Substitutions in a minibinder against a Geminicoccus DUF86 domain-containing protein

Target sequence: MTAPRDITIWLQDIQDATNEALHFLGAVDLEHYLSDRMRCLAVERLLLLIGDAALKAGQQDPAAMETLRDLPKIVALRNRIANGYWLTDHHLVHGLAERVLPDLLTDLQRLLERIDAGRAESRYEAGETQPD

Starting binder, 94 residues: MRERVVLTEEEKALLRRILENPEEMARRAEEILERAGDDEELREKAKAALRMLNAYDFFLEMSDPEEAFEWLVEYMYPEALKAALEFFRAHILN

Backbone model:
């Protein structure tokens, strides 16, 4: 397809990365997480992916992205990780992400449903206006 | 069953006092960390204090001091905040 990338592709990328990050965060307690450097780095990488996709989706539809409360905290965390500050502060990464990502996933699911509903309505209205 | 994990009003008051001068508190914690040598307990407590101050700085960049304090208490683990408070009581605010 030659059209610009569909915003739902970015939103699905955020959804997938959020689910995977929650898996790594929830599989072990905090003490084990802090001692598992590979798990910490995996979560940091997933937060980078979430932040990048969120910025791209926000360029396409800023109003839609405003319905994802606390997303700015994740984008700010991503910016800190990208600058290298957060390689040593896994307590903040874990504490913030564990509290924010479940709600982000819920809000994201609702946003995707609204977009799908709006597209279905537009197709229906276009079909009704076709003259013979 | 987990013990009660929230900060007391006294602990919050102490935290607010520390956060009145976060740059000074960080400088003093860094000096103690540099001089701790092989004292692993002291090193870990100083690091806990610095992590708390760094988290406050993170929240302050997006907000103001009152909102940053509220987010610090909400999003940091109480055990981590209490460890930082123990450090300040023992080594700086005496």
């Amino acid at each position: 397809m030659t059209a610009p990338r569909d915003i739902t592709i970015w939103l699905q990328d955020i959804q997938d990365a959020t689910n995977e990050a929650l898996h790594f965060l929830g599989a072990v307690d905090l003490e084990h997480y802090l001692s598992d450097r590979m798990r910490c780095l995996a979560v940091e990488r997933l937060l980078l992916l979430i932040g990048d996709a969120a910025l791209k989706a926000g360029q396409q539809d800023p109003a839609a992205m405003e319905t994802l409360r606390d997303l700015p905290k994740i984008v700010a965390l991503r910016n800190r990780i990208a600058n290298g500050y957060w390689l040593t502060d896994h307590h903040l990464v874990h504490g913030l992400a564990e509290r924010v990502l479940p709600d982000l996933l819920t809000d994201l699911q609702r946003l995707l449903e609204r977009i799908d509903a709006g597209r279905a309505e537009s197709r229906y209205e276009a079909g009704e206006t076709q003259p013979d | 069953m987990r013990e009660r994990v929230v900060l007391t009003e006294e602990e919050k008051a102490l935290l607010r006092r520390i956060l009145e001068n976060p740059e000074e508190m960080a400088r003093r914690a860094e000096e103690i960390l540099e001089r701790a040598g092989d004292d692993e307990e002291l090193r870990e407590k100083a690091k806990a204090a610095l992590r708390m101050l760094n988290a406050y700085d993170f929240f302050l960049e997006m907000s103001d001091p009152e909102e940053a304090f509220e987010w610090l208490v909400e999003y940091m683990y109480p055990e981590a905040l209490k460890a930082a408070l123990e450090f300040f009581r023992a080594h700086i605010l005496n």

The site on the target, a DUF86 domain-containing protein from Geminicoccus, was mostly helical. It had a nonpolar patch formed by Ala76, Leu77, Leu92, Leu96 and Val100, bordered by the basic residues Lys73, Arg80 and Arg99, with His91, Gly95 and Leu30 to one side. The binder met it with helices 3 and 4 and the loop after helix 4.

All structures and binding changes here were computed, not measured, and come from how a model rated each variant's predicted interface. Each mutant was made from the best design so far, called the parent, and compared with it.

1. Y75F. Tyr75, in binder helix 4, lay against the target's Lys73, Leu96, Arg99 and Val100. Removing its hydroxyl was computed to be unfavorable, and the starting design remained the parent. The mutant could not be placed on the target with confidence, so no new contacts could be assigned. Phenylalanine keeps the ring, which suggests that the polar tip was useful between the flanking lysine and arginine, although no hydrogen bond from it had been identified.

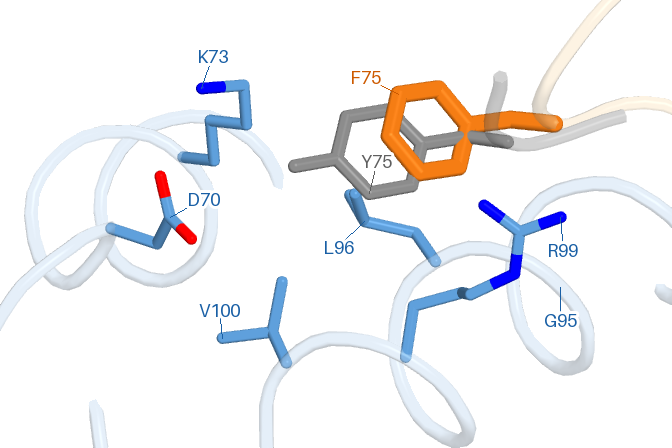
The Y75F substitution near the target's Lys73, Leu96, Arg99 and Val100, with the old side chain in gray, the new one in orange and target residues in blue. The close-ups each come from a single predicted structure, whose polar contacts are dashed; the text follows the consensus of the predictions, so the two can differ.

2. Y75H. The same binder tyrosine, which reached from the target's Lys73 across to Leu96, Arg99 and Val100, was replaced by a smaller, more polar ring. The computed effect was unfavorable, and the substitution was dropped. Again the model gave no reliable bound arrangement. Taken with the phenylalanine mutant, this suggested that neither aromatic character nor polarity was enough, and that the position needed tyrosine's particular combination of length, ring and hydroxyl.

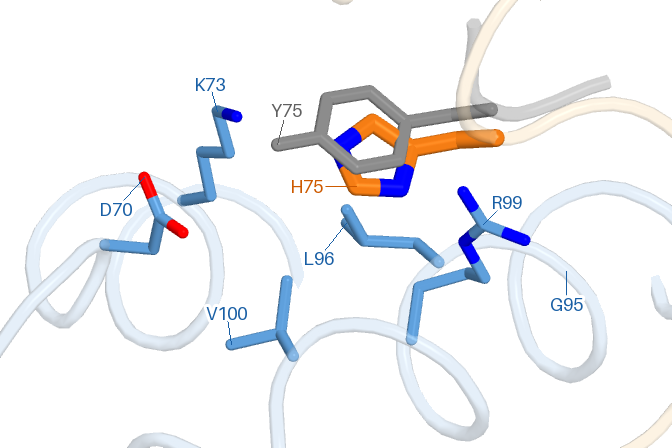
Y75H shown with the target's Asp70, Lys73, Leu96, Arg99 and Val100.

3. L19A. Leu19 sat in binder helix 1 and made no consistent contact with the target. Shortening it to alanine was computed to be favorable, and this mutant became the parent. Ala19 did not engage the target either, so the contacts did not explain the gain. Alanine suits helices, and an indirect effect on the binder's own fold was possible, but nothing here established one.

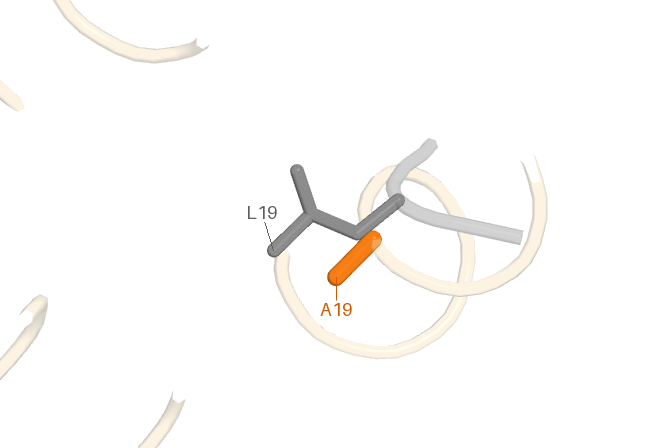
The L19A substitution, with no target residue near enough to be drawn.

4. Y77P. Tyr77, in the binder loop after helix 4, rested against the target's Leu30, His94 and Gly95 and formed hydrogen bonds with His94 and Glu98. Proline here came out as favorable in the computation and was carried forward with L19A.

Pro77 gave up the hydrogen bonds, stayed against Leu30 and Gly95, and now touched the target's His91. The binder's Met76 and Ala80 also came into contact with His91. A compact ring that restricts the backbone may have let the loop settle closer to this histidine, and that fit apparently outweighed the lost polar interactions.

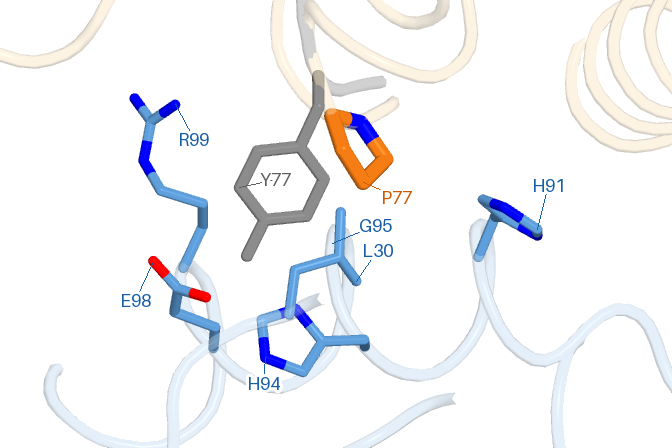
Y77P beside the target's Leu30, His91, His94, Gly95 and Glu98.

5. M76Y. In the parent, the neighboring binder loop residue Met76 leaned on the target's His91 and Leu92. The change to tyrosine was computed to be favorable, so the parent now carried L19A+Y77P+M76Y.

Tyr76 retained both neighbors and extended to the target's Asp89, touching it and forming a hydrogen bond. Elsewhere, the binder's Arg51 lost its hydrogen bond to His91. Tyrosine probably suited this boundary between nonpolar and charged surface, since its ring can cover the leucine and histidine while its hydroxyl donates to a carboxylate, which methionine cannot do.

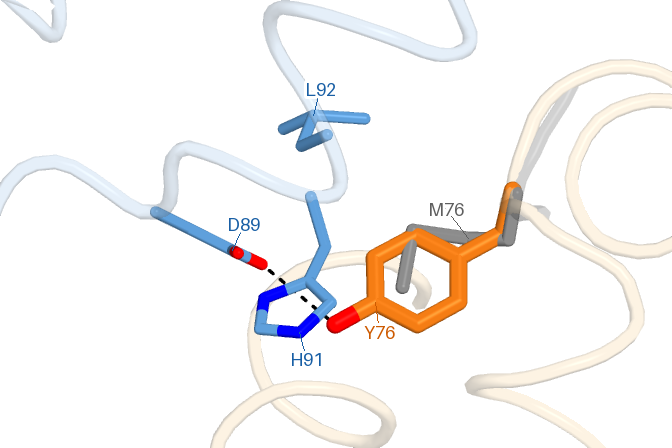
M76Y with the target's Asp89, His91 and Leu92.

6. F58W. Phe58 projected from binder helix 3 into the middle of the site, among the target's Ala76, Leu77, Arg80, Leu92 and Leu96. Enlarging it to tryptophan was computed to be strongly unfavorable, and phenylalanine was kept.

Trp58 touched the same target residues, but interactions around it were lost. The salt bridge from the binder's Glu61 to Arg80 broke, the binder's Met62 left the target's Pro72, and the binder's Arg4 moved away from the target's Arg99. The likely explanation was that phenylalanine already filled the available space, so the larger indole shifted the binder without reaching anything new.

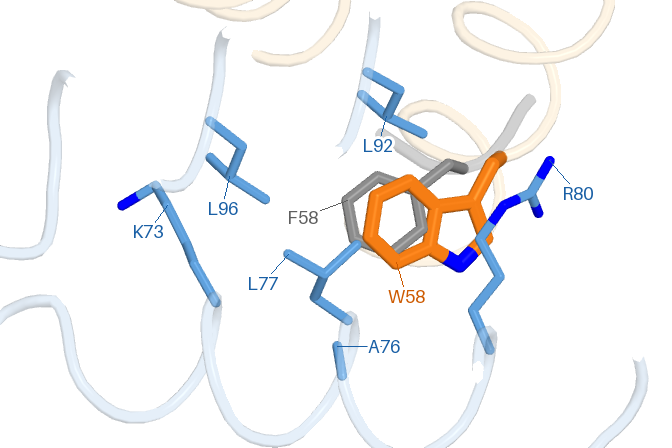
F58W among the target's Ala76, Leu77, Arg80, Leu92 and Leu96.

7. N54W. Asn54, a turn earlier in binder helix 3, only grazed the target's Arg80. The computation rated tryptophan as unfavorable, and the parent was unchanged. Trp54 nonetheless reached the target's Leu87 and made a hydrogen bond with Arg80 that involved the backbone. These added contacts did not account for the decline. A bulky ring at the rim of the site may have been awkward to accommodate, and touching more of the target did not by itself improve the prediction.

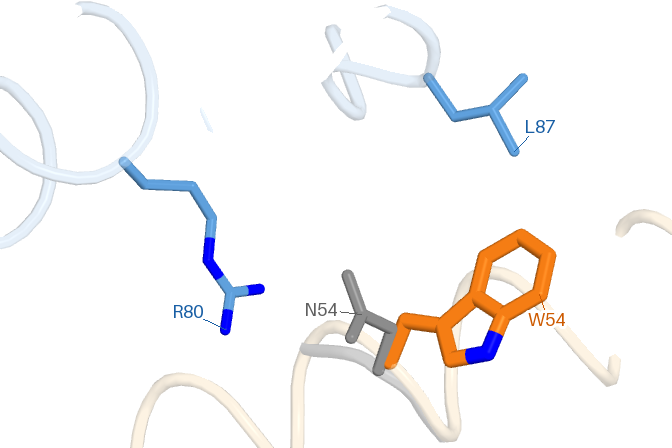
N54W next to the target's Arg80 and Leu87.

8. P77N. The binder's Pro77 was nestled against the target's Leu30, His91 and Gly95. Exchanging it for asparagine carried a large computed penalty, so proline stayed. Asn77 held on to Leu30 alone, losing His91 and Gly95. Both tyrosine and proline had covered Gly95, where the absence of a side chain leaves the helix surface exposed. A flexible, polar residue was probably poor at covering that spot, and it also lacked proline's restraint on the loop.

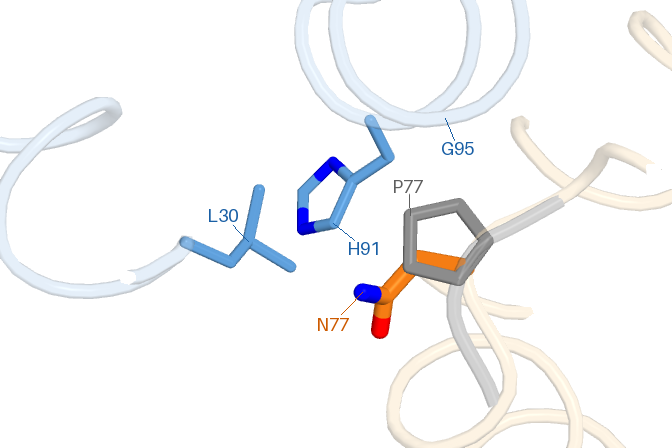
P77N shown with the target's Leu30, His91 and Gly95.

9. E61A. Glu61, in binder helix 3, formed a salt bridge with the target's Arg80. Trimming it to alanine was computed to be unfavorable and was not adopted. Ala61 had no lasting contact with the target. The binder's Asp57 also paired with Arg80, but the result suggested that the glutamate made its own contribution, presumably by helping to balance the arginine's charge beside the nonpolar patch.

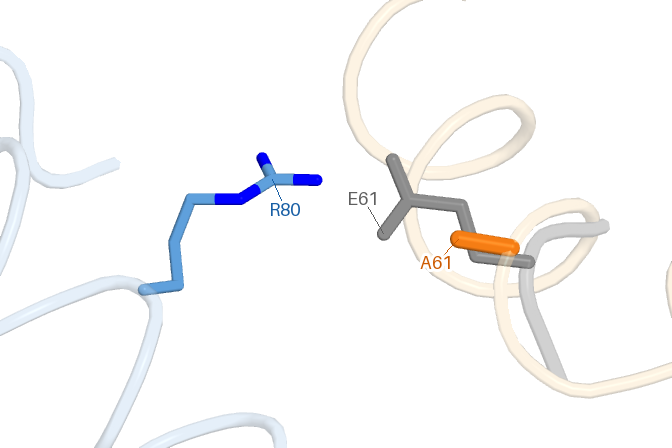
E61A and the target's Arg80.

10. F59E. Phe59 of binder helix 3 lay against the target's Leu92. With glutamate in its place the computed change was strongly unfavorable, and the mutant was set aside. No trustworthy complex emerged, leaving the position of Glu59 unknown. Burying a carboxylate against a leucine is generally costly because the charge loses its surrounding water and finds no partner. The ring may also have supported the binder's own packing, which could help explain so large an effect from a residue with such limited target contact.

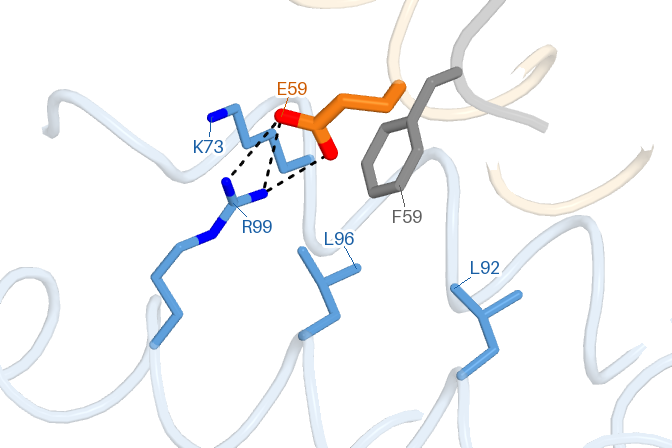
F59E with the target's Lys73, Leu92, Leu96 and Arg99.

11. R4E. Arg4, in a loop near the binder's N-terminus, sat close to the target's Arg99, putting like charges together. Reversing the charge was computed to be neutral, and the parent stood. Glu4 formed no salt bridge or other persistent contact. Meanwhile the binder's Arg2 came against the target's Glu98, and the binder's Arg51 slipped off His91. The apparent repulsion had probably cost little, as would be expected if this end of the chain was mobile and exposed to water.

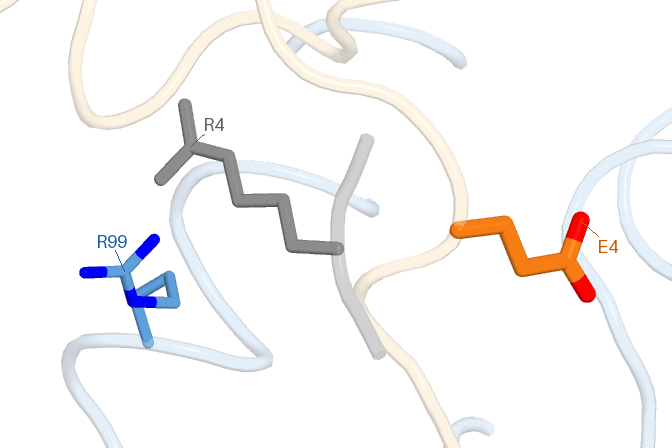
R4E and the target's Arg99.

12. E79Q. Glu79, in binder helix 5, just brushed the target's Leu30. Converting the acid to an amide left the computed binding essentially unchanged, so it was not carried forward. Gln79 made the same marginal contact, and the binder's Arg4 was no longer near the target's Arg99. With no charged partner on the target, position 79 seemed indifferent to whether a side chain of this size carried a charge.

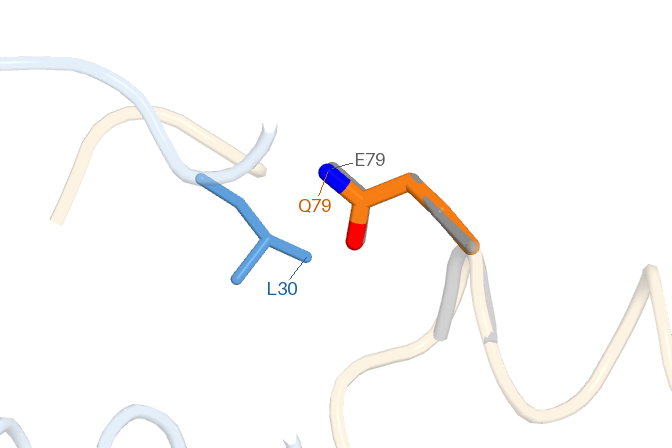
E79Q beside the target's Leu30.

13. Y75H. This substitution was now made in the L19A+Y77P+M76Y parent, where the binder's Tyr75 still touched the target's Lys73, Leu96, Arg99 and Val100. It was computed to be strongly unfavorable, and tyrosine was retained.

This time the complex could be modelled. His75 formed a hydrogen bond with Lys73 and stayed against Leu96, but it no longer reached Arg99 or Val100. The shorter ring apparently could not span the site, and the new hydrogen bond did not compensate. Because the full-sized ring of phenylalanine had also fared worse in the starting design, ring size was unlikely to be the only requirement.

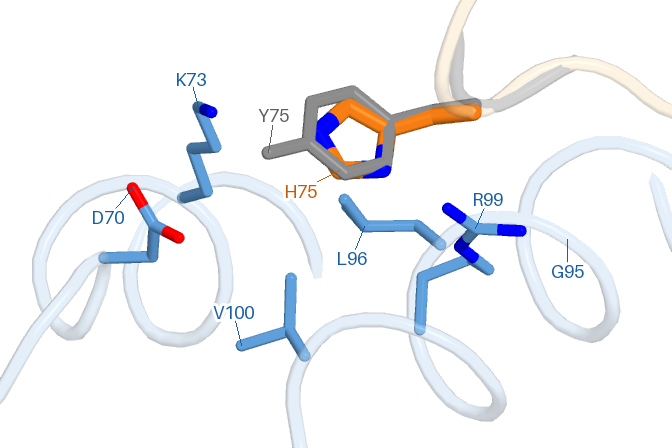
Y75H in the later parent, with the target's Lys73, Leu96, Arg99 and Val100.

14. M62L. Met62, in binder helix 3, lay across the target's Pro72, Lys73 and Ala76. Leucine made no appreciable difference in the computation, and methionine remained in the parent. Leu62 kept Lys73 and Ala76 but fell short of Pro72. Either nonpolar side chain seemed able to cover the alanine and the hydrocarbon stem of the lysine, while the contact with Pro72 appeared dispensable.

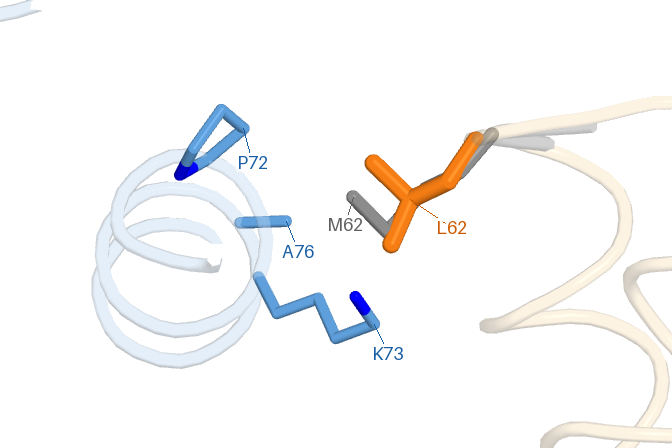
M62L with the target's Pro72, Lys73 and Ala76.

15. R4W. The binder's Arg4, still near the like-charged Arg99 of the target, was replaced by a large aromatic residue. The computed result was neither favorable nor unfavorable, and the parent was kept. Trp4 found no stable contact with the target. Since basic, acidic and aromatic side chains all fared about equally, this position most likely lay outside the working interface.

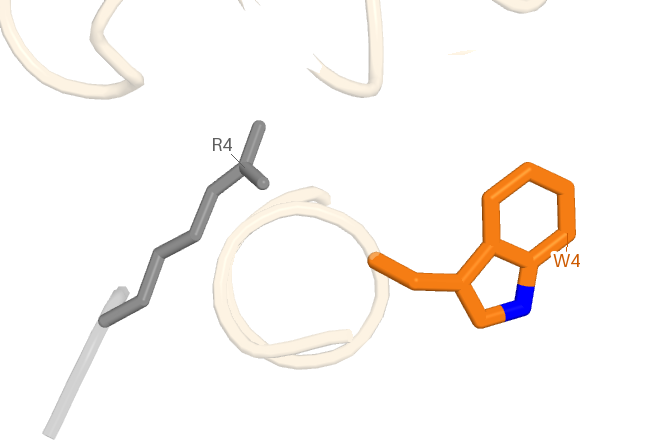
R4W, with the old binder superimposed on the new pose and no target residue close enough to be drawn.

16. E61Y. The binder's Glu61, salt-bridged to the target's Arg80, was changed to tyrosine. This was computed to be highly unfavorable and was discarded. An aromatic ring can stack on an arginine, but Tyr61 made no regular contact with the target, and the binder's Met62 also lost Pro72. Both alanine and tyrosine removed the salt bridge. The heavier penalty for tyrosine may have come from its bulk disturbing the adjacent packing as well.

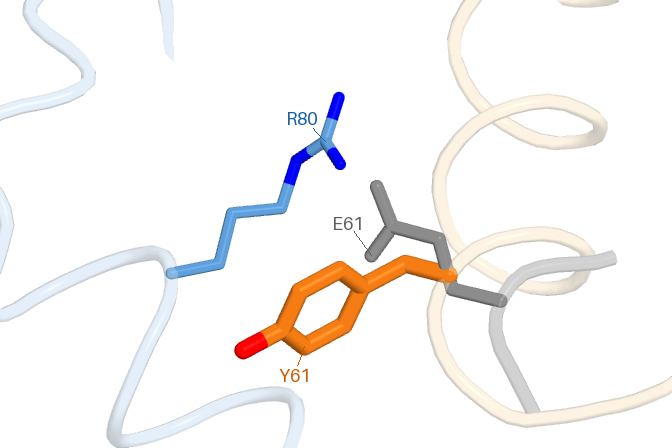
E61Y and the target's Arg80.

17. A55S. Ala55, in binder helix 3, sat against the target's Leu92. Adding a hydroxyl was unfavorable by computation, so alanine stayed. Ser55 still touched Leu92 and gained a hydrogen bond to the target's Asp89, so the contacts alone did not explain the loss. Serine is a weaker helix former than alanine, and a polar group may have been ill suited to the leucine's surface. Asp89 also already had a partner in the binder's Tyr76.

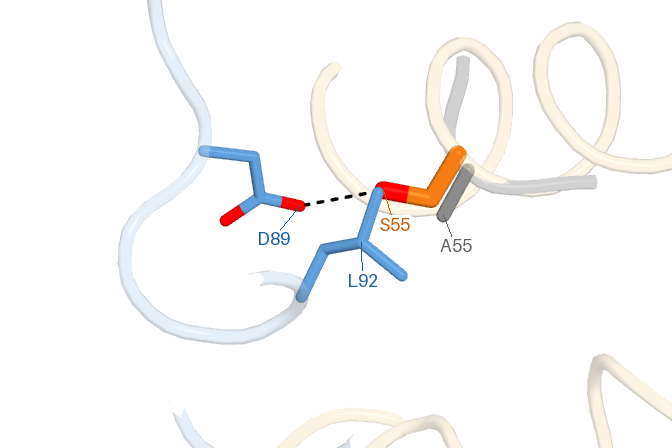
A55S with the target's Asp89 and Leu92.

The best design was L19A+M76Y+Y77P, reached at mutant 5. Its binding was computed to be far more favorable than that of the starting design, and its interface was predicted with confidence.

Final binder sequence: MRERVVLTEEEKALLRRIAENPEEMARRAEEILERAGDDEELREKAKAALRMLNAYDFFLEMSDPEEAFEWLVEYYPPEALKAALEFFRAHILN

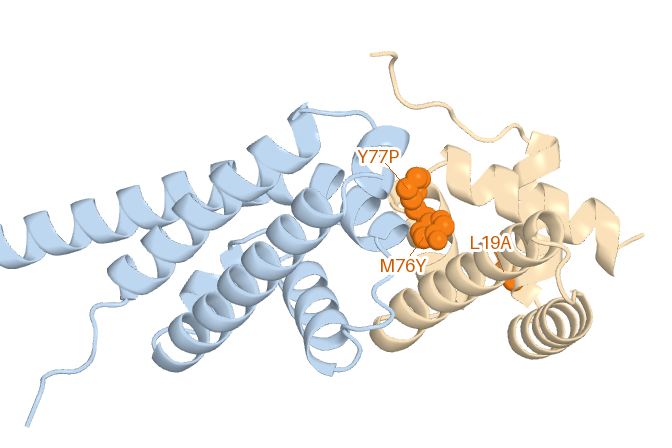
The whole final complex, with the target in pale blue, the binder in pale orange and the side chains that differ from the start as orange spheres.

For this target, the predictions favored closely fitted nonpolar residues over the patch around Leu92 and Leu96. On the binder, that meant phenylalanine at 58, phenylalanine at 59 and alanine at 55, with either methionine or leucine at 62. They favored tyrosine at binder position 75 to span the target's Lys73, Leu96, Arg99 and Val100, and glutamate at 61, alongside the untested Asp57, to pair with the target's Arg80. In the binder loop, tyrosine at 76 was preferred for reaching the target's Asp89, and proline at 77 for fitting against Leu30, His91 and Gly95. Alanine at binder position 19 helped for reasons the contacts did not reveal, while the substitutions tried at 4 and 79 mattered little.

The predictions disfavored tryptophan at binder positions 54 and 58, polar or charged replacements at 55 and 59, asparagine at 77, loss of the acid at 61, and phenylalanine or histidine at 75. New hydrogen bonds appeared in several mutants with weaker predicted binding, so they are best sought where the side chain also preserves the nonpolar fit, as Tyr76 did.